User: What surface does this minibinder cover on its target, an NYN domain-containing protein?

Target: MDIKNQKIALLVDGDNAQAKLIDLILEEASKYGKVTIRRVYGDWTTQHMNHWKSLLNEMAFNPIQKFSYTTGKNSTDSALIIDAMDILHDNLVDGFCIVSSDSDYTGLAKRIREDGIFVMGIGEQKTPNAFVKSCEIFTYVENLEPKAEMPAKKEAEKKQVEKAPINIKLINKAYDMSINESNEAYISTLGINLRKLDPSFDVRTYGCKTLTQFFSKLRNFVVVDNVVNGLNNPLVKKK

Starting binder: SPRAVREFRKQVQEGFMDLSDRIFSPDPAEREQALDELERRIDEAAAPDEGDPAMRRAKEQALRMVEELRRRLQ

This is the structural model for those sequences.
């Protein structure tokens, strides 16, 4: 089965996601398959959900109403969880993308993973680690948002503010897991192992577009081209 | 019964999804017609089990959603 034919359910918690980012969120989820189910969960009677109304038609999203099942307490809304379990049980998709910055979906992600089904998350950097670690891949919305765009390239380079320090311990551990008998690691294997160690690892955090670009910036590593049949599968080795 | 209420809520969600393009239409007449249709589907879905207090509560909850949407989308 071609990976591009994998079916993905995109389930968006409208109380914990930004409507203005939905096109970028859909684009991110689409990297992992065809997004065949697109649902936004919330209380559609509230003003908060007004931001979502025009996007439902434009982006072919379906609304799901969150109800409170008990009077005035325990307002935990399980609509997304119940719907996801129905989708999982009916074998409608090959994977899930859960959009929330809340830990309420940690158990859902674990349950999906126990069935061997792909599960990813998208949320803000404040998302509790329990949910992040329950997903195979977790993308922070901060890596999707357009930066305040400025055309100044030369002046801005000098004043570029560094955001996140590189976690060298994580990088070295992923490298050690990935090396072959020649003490070289394929970029593809490094990507897999980085995500195993930290589902939220994302080269965009460091201003990079590819893992090759990321490793090329690291002083302790060398990237070596490895072209086979016109396809480059680069190797990385420690200096 | 818990199973009957779960099935009712599933039908309400299916109706809401089916009608959402019309419920959120810029045309007020289209919105009202869609909300009327959703209300009819709620009534039909609840009818077999209306003797069950849990079903009556679930139905009331769903009808409150329709009424609030009607008010807010004016």
């Amino acid at each position: 089965m071609d990976i591009k034919n994998q079916k993905i359910a995109l389930l968006v918690d409208g109380d914990n996601a930004q409507a203005k980012l939905i096109d970028l969120i859909l684009e991110e989820a689409s990297k992992y398959g065809k997004v065949t189910i697109r649902r936004v969960y919330g209380d559609w009677t509230t003003q908060h959900m007004n931001h979502w109304k025009s996007l439902l038609n434009e982006m072919a999203f379906n609304p799901i109403q969150k109800f409170s099942y008990t009077t005035g307490k325990n307002s935990t809304d399980s609509a997304l969880i119940i719907d996801a379990m129905d989708i999982l049980h009916d074998n409608l998709v090959d994977g899930f993308c859960i959009v929330s910055s809340d830990s309420d979906y940690t158990g859902l992600a674990k349950r999906i993973r126990e069935d061997g089904i792909f599960v990813m998350g998208i949320g803000e950097q404040k998302t509790p680690n329990a949910f992040v670690k329950s997903c195979e891949i977790f993308t922070y919305v901060e890596n999707l948002e357009p930066k305040a765009e400025m055309p100044a390239k030369k002046e801005a380079e000098k004043k570029q503010v560094e955001k996140a320090p590189i976690n060298i311990k994580l990088i070295n551990k992923a490298y050690d897991m990935s090396i072959n008998e020649s003490n070289e690691a394929y970029i593809s294997t490094l990507g897999i192992n980085l995500r195993k160690l930290d589902p939220s690892f994302d080269v965009r955090t460091y201003g990079c577009k590819t893992l090759t670009q990321f490793f090329s910036k690291l002083r302790n590593f060398v990237v070596v081209d490895n072209v086979v049949n016109g396809l480059n599968n680069p190797l990385v080795k420690k200096k | 019964s818990p199973r009957a209420v779960r099935e009712f809520r599933k039908q309400v969600q299916e109706g809401f999804m089916d009608l959402s393009d019309r419920i959120f239409s810029p045309d007020p007449a289209e919105r009202e017609q869609a909300l009327d249709e959703l209300e009819r589907r709620i009534d039909e879905a609840a009818a077999p089990d209306e003797g069950d207090p849990a079903m009556r509560r679930a139905k009331e909850q769903a009808l409150r959603m329709v009424e609030e949407l009607r008010r807010r989308l004016q």

Reply: Binder helices 1 and 3 cover the target strand carrying Asn62 to Gln65, loops bearing Trp44, Thr45, Phe67 and Tyr69, and parts of the neighboring helices. All structures and binding effects here are predictions, with no binder made or tested. Each variant is compared with the baseline, the best design so far.

User: Binder Arg6 forms a salt bridge with target Asp86, while Gln13 rests on target Ile64 and hydrogen-bonds to the Gln65 backbone. What do p.Arg6Val and p.Gln13Glu do?

Reply: Predicted binding is much weaker, with no reliable pose. Valine cannot form the salt bridge, and glutamate lacks glutamine's hydrogen-bond donor; either could matter.

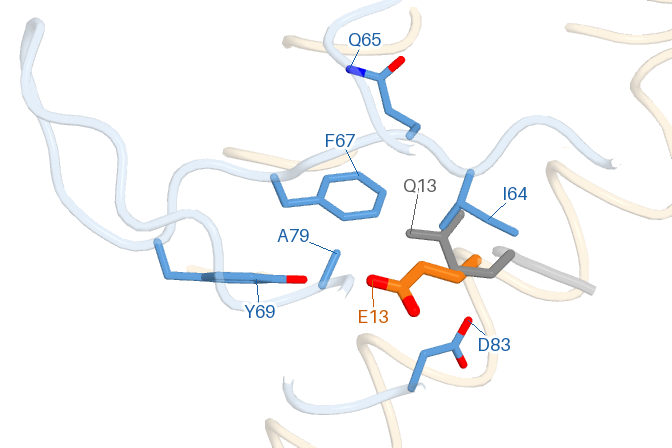
The p.Gln13Glu site near target Ile64, Gln65 and Phe67, with the old side chain gray, the new one orange and target residues blue. In every panel, a dashed line is a polar contact in that particular model; the text goes by what most predictions agree on, which may be fewer bonds.

User: And p.Arg9Lys with p.Phe16Leu? Arg9 lies against target Tyr69, and Phe16 against Trp44, Pro63 and Gln65.

Reply: The variant underperforms badly in silico and finds no clear placement. Both substitutions are conservative, but each removes a flat group that may suit the target's rings.

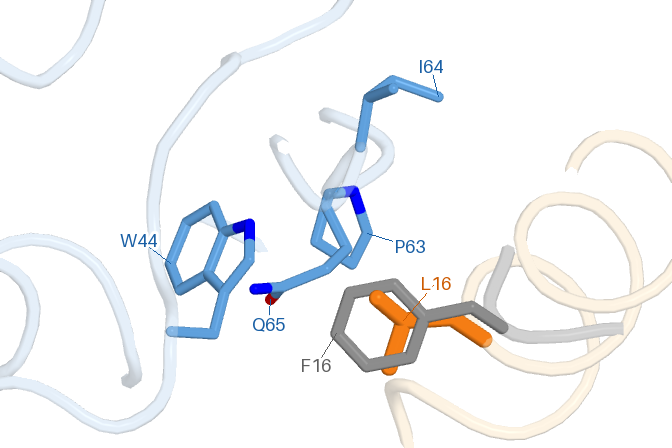
Binder p.Phe16Leu beside target Trp44, Pro63 and Gln65.

User: Met17 contacts target Arg39, Asn62 and Ile64, and Arg72 hydrogen-bonds to the Thr45 backbone. How about p.Met17His with p.Arg72His?

Reply: It comes out far behind in the prediction, its pose uncertain. A rigid, polar ring may replace methionine's flexible packing poorly, though either histidine could be responsible.

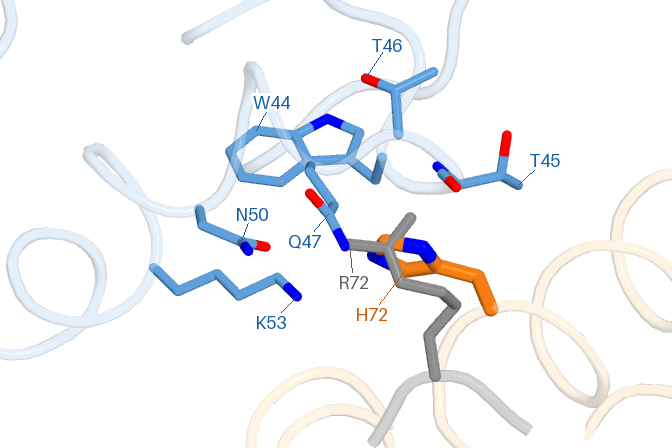
Binder p.Arg72His near target Trp44 and Thr45.

User: What about p.Gln13Thr and p.Leu69Met, with Gln13 on the target strand and Leu69 against target Thr45?

Reply: The pair is computed to be strongly unfavorable, and the complex is poorly defined. Threonine may be too short to reach the target backbone; methionine's share is unknown.

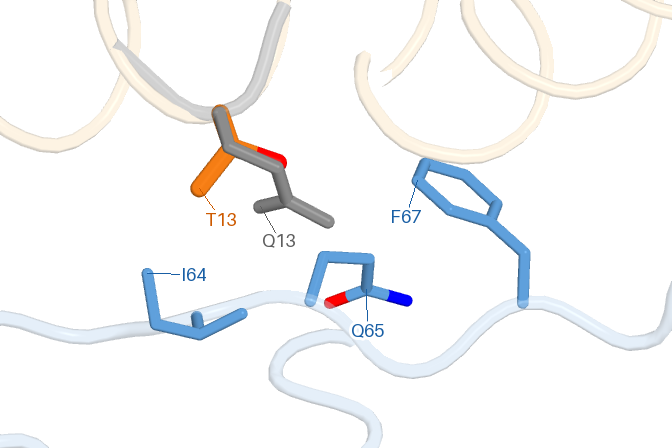
Binder p.Gln13Thr, overlaid on the baseline pose, near target Ile64, Gln65 and Phe67.

User: Phe24 meets target Trp44, Lys53 and Leu56, and Met65 meets Gln65 and Phe67. What follows from p.Phe24His and p.Met65Arg?

Reply: Much weaker predicted binding, without a trustworthy pose. Both put polar groups where nonpolar side chains pack, probably making burial costlier.

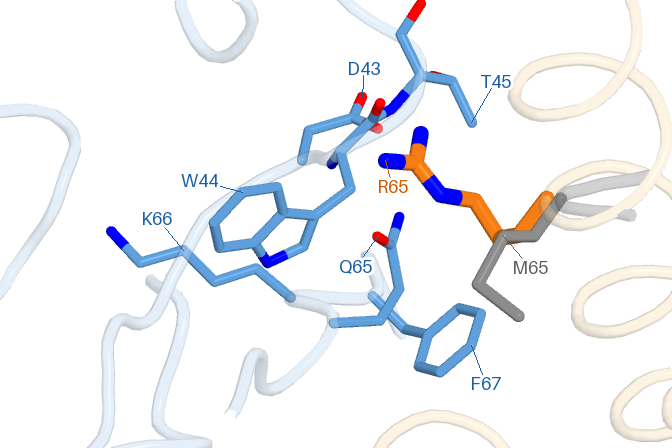
Binder p.Met65Arg, overlaid on the baseline pose, near target Gln65 and Phe67.

User: Next is p.Arg9His with p.Ala62Ile. Arg9 leans on target Tyr69, and Ala62 grazes Phe67.

Reply: This one falls far behind in the prediction, and its placement is unresolved. Bulky isoleucine might crowd target Phe67, or histidine might cover Tyr69 poorly.

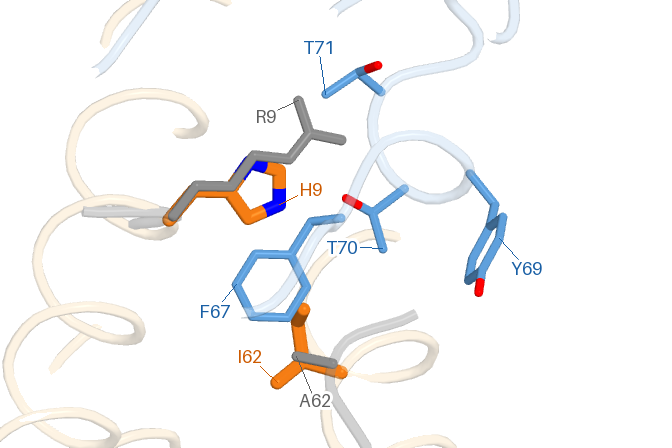
Binder p.Arg9His and p.Ala62Ile near target Phe67 and Tyr69.

User: What if p.Arg6Leu and p.Gln13Arg replace the partners of target Asp86 and the Gln65 backbone?

Reply: The variant heavily underperforms in silico, with no dependable binding mode. Leucine gives up the charge pair, and arginine may be too long for the strand site.

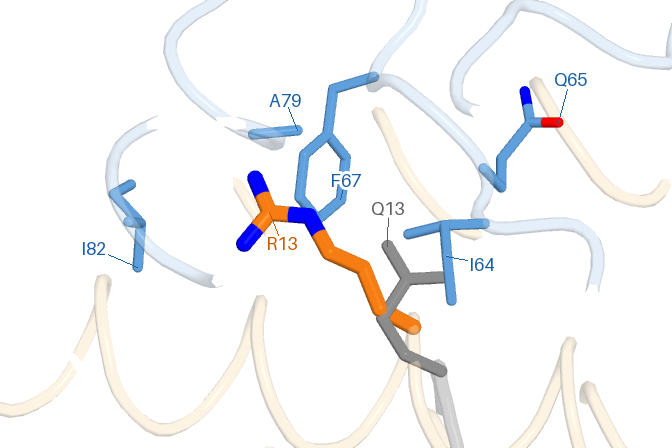
Binder p.Gln13Arg near target Ile64, Gln65 and Phe67.

User: And p.Arg9Phe with p.Arg72Ile, changing the arginines on target Tyr69 and the Thr45 backbone?

Reply: Predicted binding is stronger, so this becomes the baseline. Phe9 contacts both target Phe67 and Tyr69, while Ile72 trades the hydrogen bond for packing against Thr45. A large nonpolar ring plausibly suits that aromatic loop better than arginine, lysine or histidine, although the gain belongs to the pair.

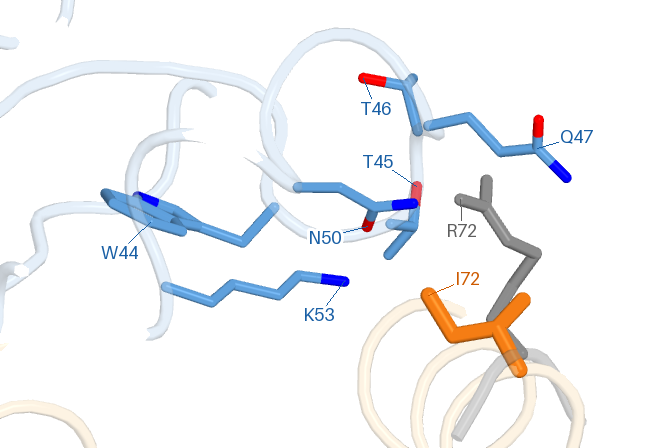
Binder p.Arg72Ile near target Trp44 and Thr45.

User: Asp21 sits against target Asn57, and Ala29, in helix 2, has no consistent target contact. What do p.Asp21Gly and p.Ala29Glu bring?

Reply: They come out ahead in the prediction, and both carry forward. The Gly21 backbone hydrogen-bonds to target Asn57, and binder Gln13 gains contact with target Phe67. Removing aspartate may allow a closer approach. Glu29 makes no steady contact, so any contribution from it is unexplained.

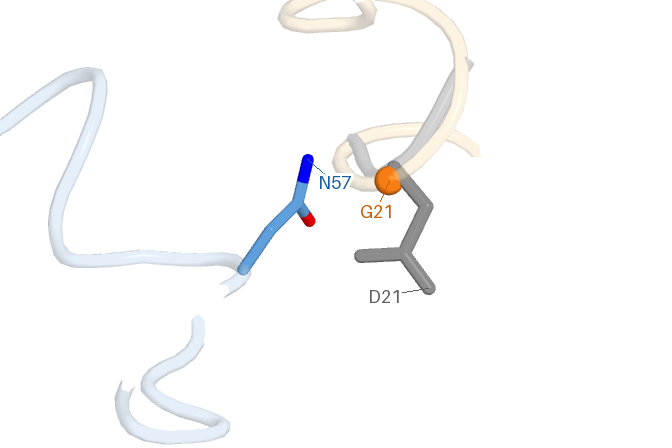
Binder p.Asp21Gly beside target Asn57.

User: Ala58 brushes target Tyr69, and Leu69 now rests on Trp44 and Thr45. How do p.Ala58Glu and p.Leu69Lys fare?

Reply: They are computed to be very unfavorable, leaving no convincing pose. Both bring charge next to target aromatic rings, where shedding water may be costly.

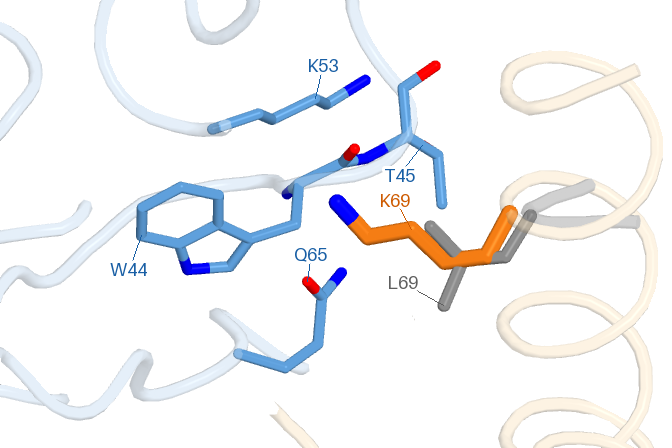
Binder p.Leu69Lys, overlaid on the baseline pose, near target Trp44 and Thr45.

User: Consider p.Phe9Ala and p.Gly21Pro. Phe9 covers target Phe67 and Tyr69, and Gly21 bonds to Asn57.

Reply: Predicted binding is weaker. Pro21 keeps the backbone hydrogen bond, but Ala9 has no lasting target contact and binder Gln13 loses target Phe67. The missing ring is a likely cause, though proline could also strain the helix.

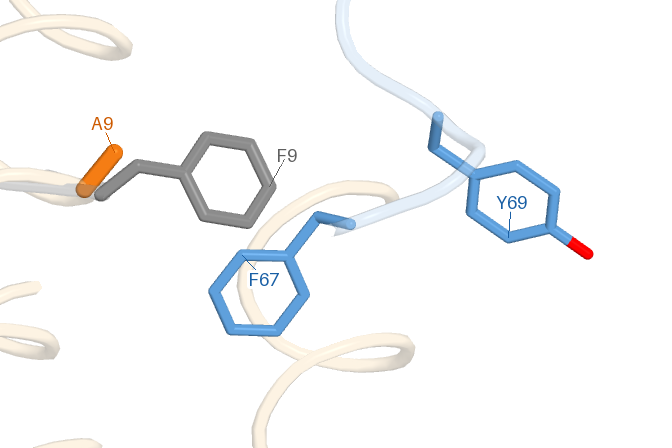
Binder p.Phe9Ala near target Phe67 and Tyr69.

User: Lys10 just reaches target Asp90, while Gln13 bonds to the Gln65 backbone and contacts Gln65 and Phe67. What about p.Lys10Met with p.Gln13Ala?

Reply: The prediction puts it far behind. Neither new residue holds a target contact, and binder Met17 loses target Arg39. Losing the hydrogen bond probably loosens helix 1, and removing a positive charge near the target's aspartates may add to that.

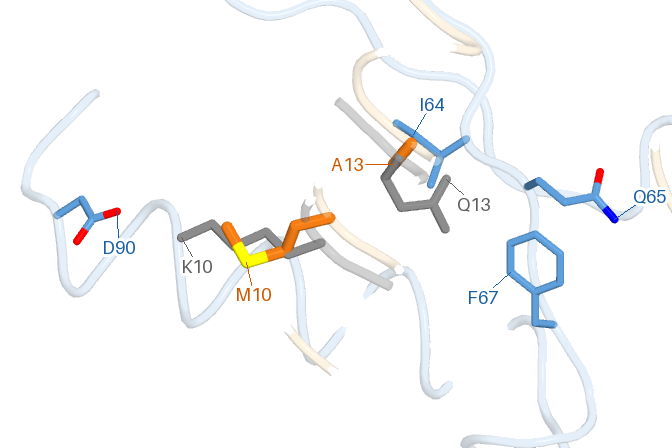
Binder p.Gln13Ala and p.Lys10Met near target Ile64, Gln65, Phe67 and Asp90.

User: In this baseline, Arg6 only skims target Ile82, and Glu68 lies on Thr45. What happens with p.Arg6Phe and p.Glu68Arg?

Reply: The variant underperforms in silico. Phe6 lightly touches target Ile82 and Asp86, and Arg68 still lies on Thr45. The contacts explain little, though phenylalanine cannot complement aspartate's charge.

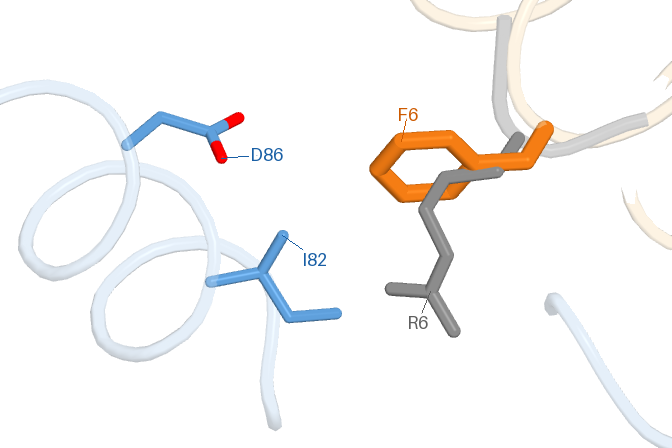
Binder p.Arg6Phe near target Ile82 and Asp86.

User: And p.Val5Tyr with p.Gln13Asn? Val5 contacts target Tyr69, and Gln13 holds the Gln65 backbone and touches Phe67.

Reply: This pair outperforms the baseline in silico and replaces it. Asn13 keeps the hydrogen bond and settles against target Ile64, whereas Tyr5 only grazes Tyr69 and binder Leu69 loses its packing on target Thr45. A shorter neutral amide may fit the strand more snugly, but its effect is not isolated.

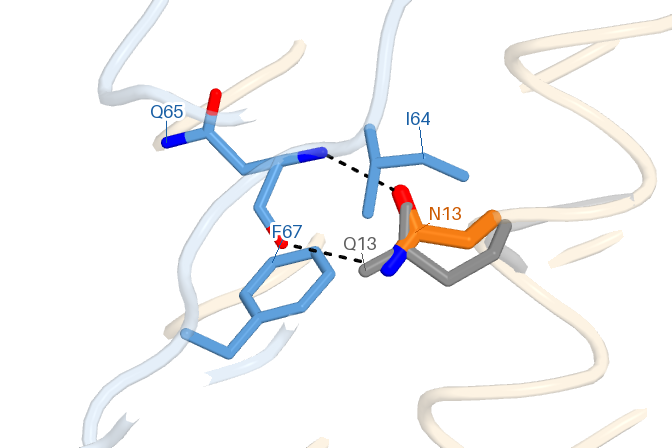
Binder p.Gln13Asn beside target Ile64, Gln65 and Phe67.

User: Phe24 rests on target Lys53 and Leu56, and Leu69 lightly touches Trp44 and Thr45. What do p.Phe24Arg and p.Leu69Ile do?

Reply: Predicted binding is far weaker, and no pose is credible. Arginine, like histidine earlier, gives up nonpolar packing, and it may repel target Lys53. Isoleucine also suits helices less well than leucine.

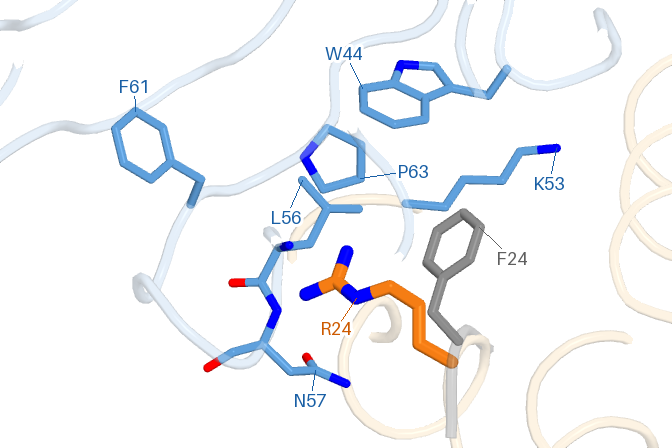
Binder p.Phe24Arg, overlaid on the baseline pose, near target Trp44, Lys53 and Leu56.

User: Which design is best overall, and what does this target want?

Reply: The current baseline carries p.Val5Tyr, p.Arg9Phe, p.Gln13Asn, p.Asp21Gly, p.Ala29Glu and p.Arg72Ile. It comes out far ahead of the start in the prediction, with a confidently modelled interface.

Final binder: SPRAYREFFKQVNEGFMDLSGRIFSPDPEEREQALDELERRIDEAAAPDEGDPAMRRAKEQALRMVEELRRILQ

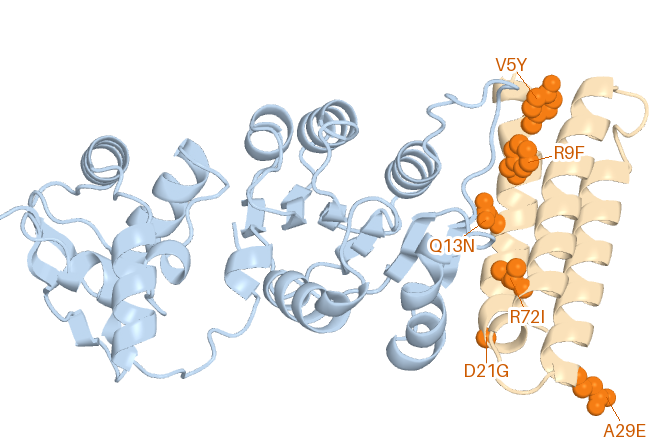
The final complex, with the target pale blue, the binder pale orange and side chains that differ from the start as orange spheres.

On helix 1, the predictions favor an aromatic ring at position 9 for target Phe67 and Tyr69, a neutral amide at 13 for the Gln65 backbone, and glycine at 21 beside Asn57. Binder Arg6 and Lys10 both form salt bridges with target Asp86 in the final model. Nonpolar Phe16, Met17 and Phe24 cover the target strand, Trp44 and Leu56.

On helix 3, the favored design keeps Gln61 bonded to the target Ser68 backbone, Ala62 and Met65 against target Phe67, and Glu68 and Ile72 against target Thr45.

The predictions argue against losing the amide at binder position 13, removing the positive charges at 6 and 10, putting polar or charged groups at 17, 24 or 65, and replacing Phe16 or Leu69. Because every substitution comes paired with another, each of these preferences remains an inference.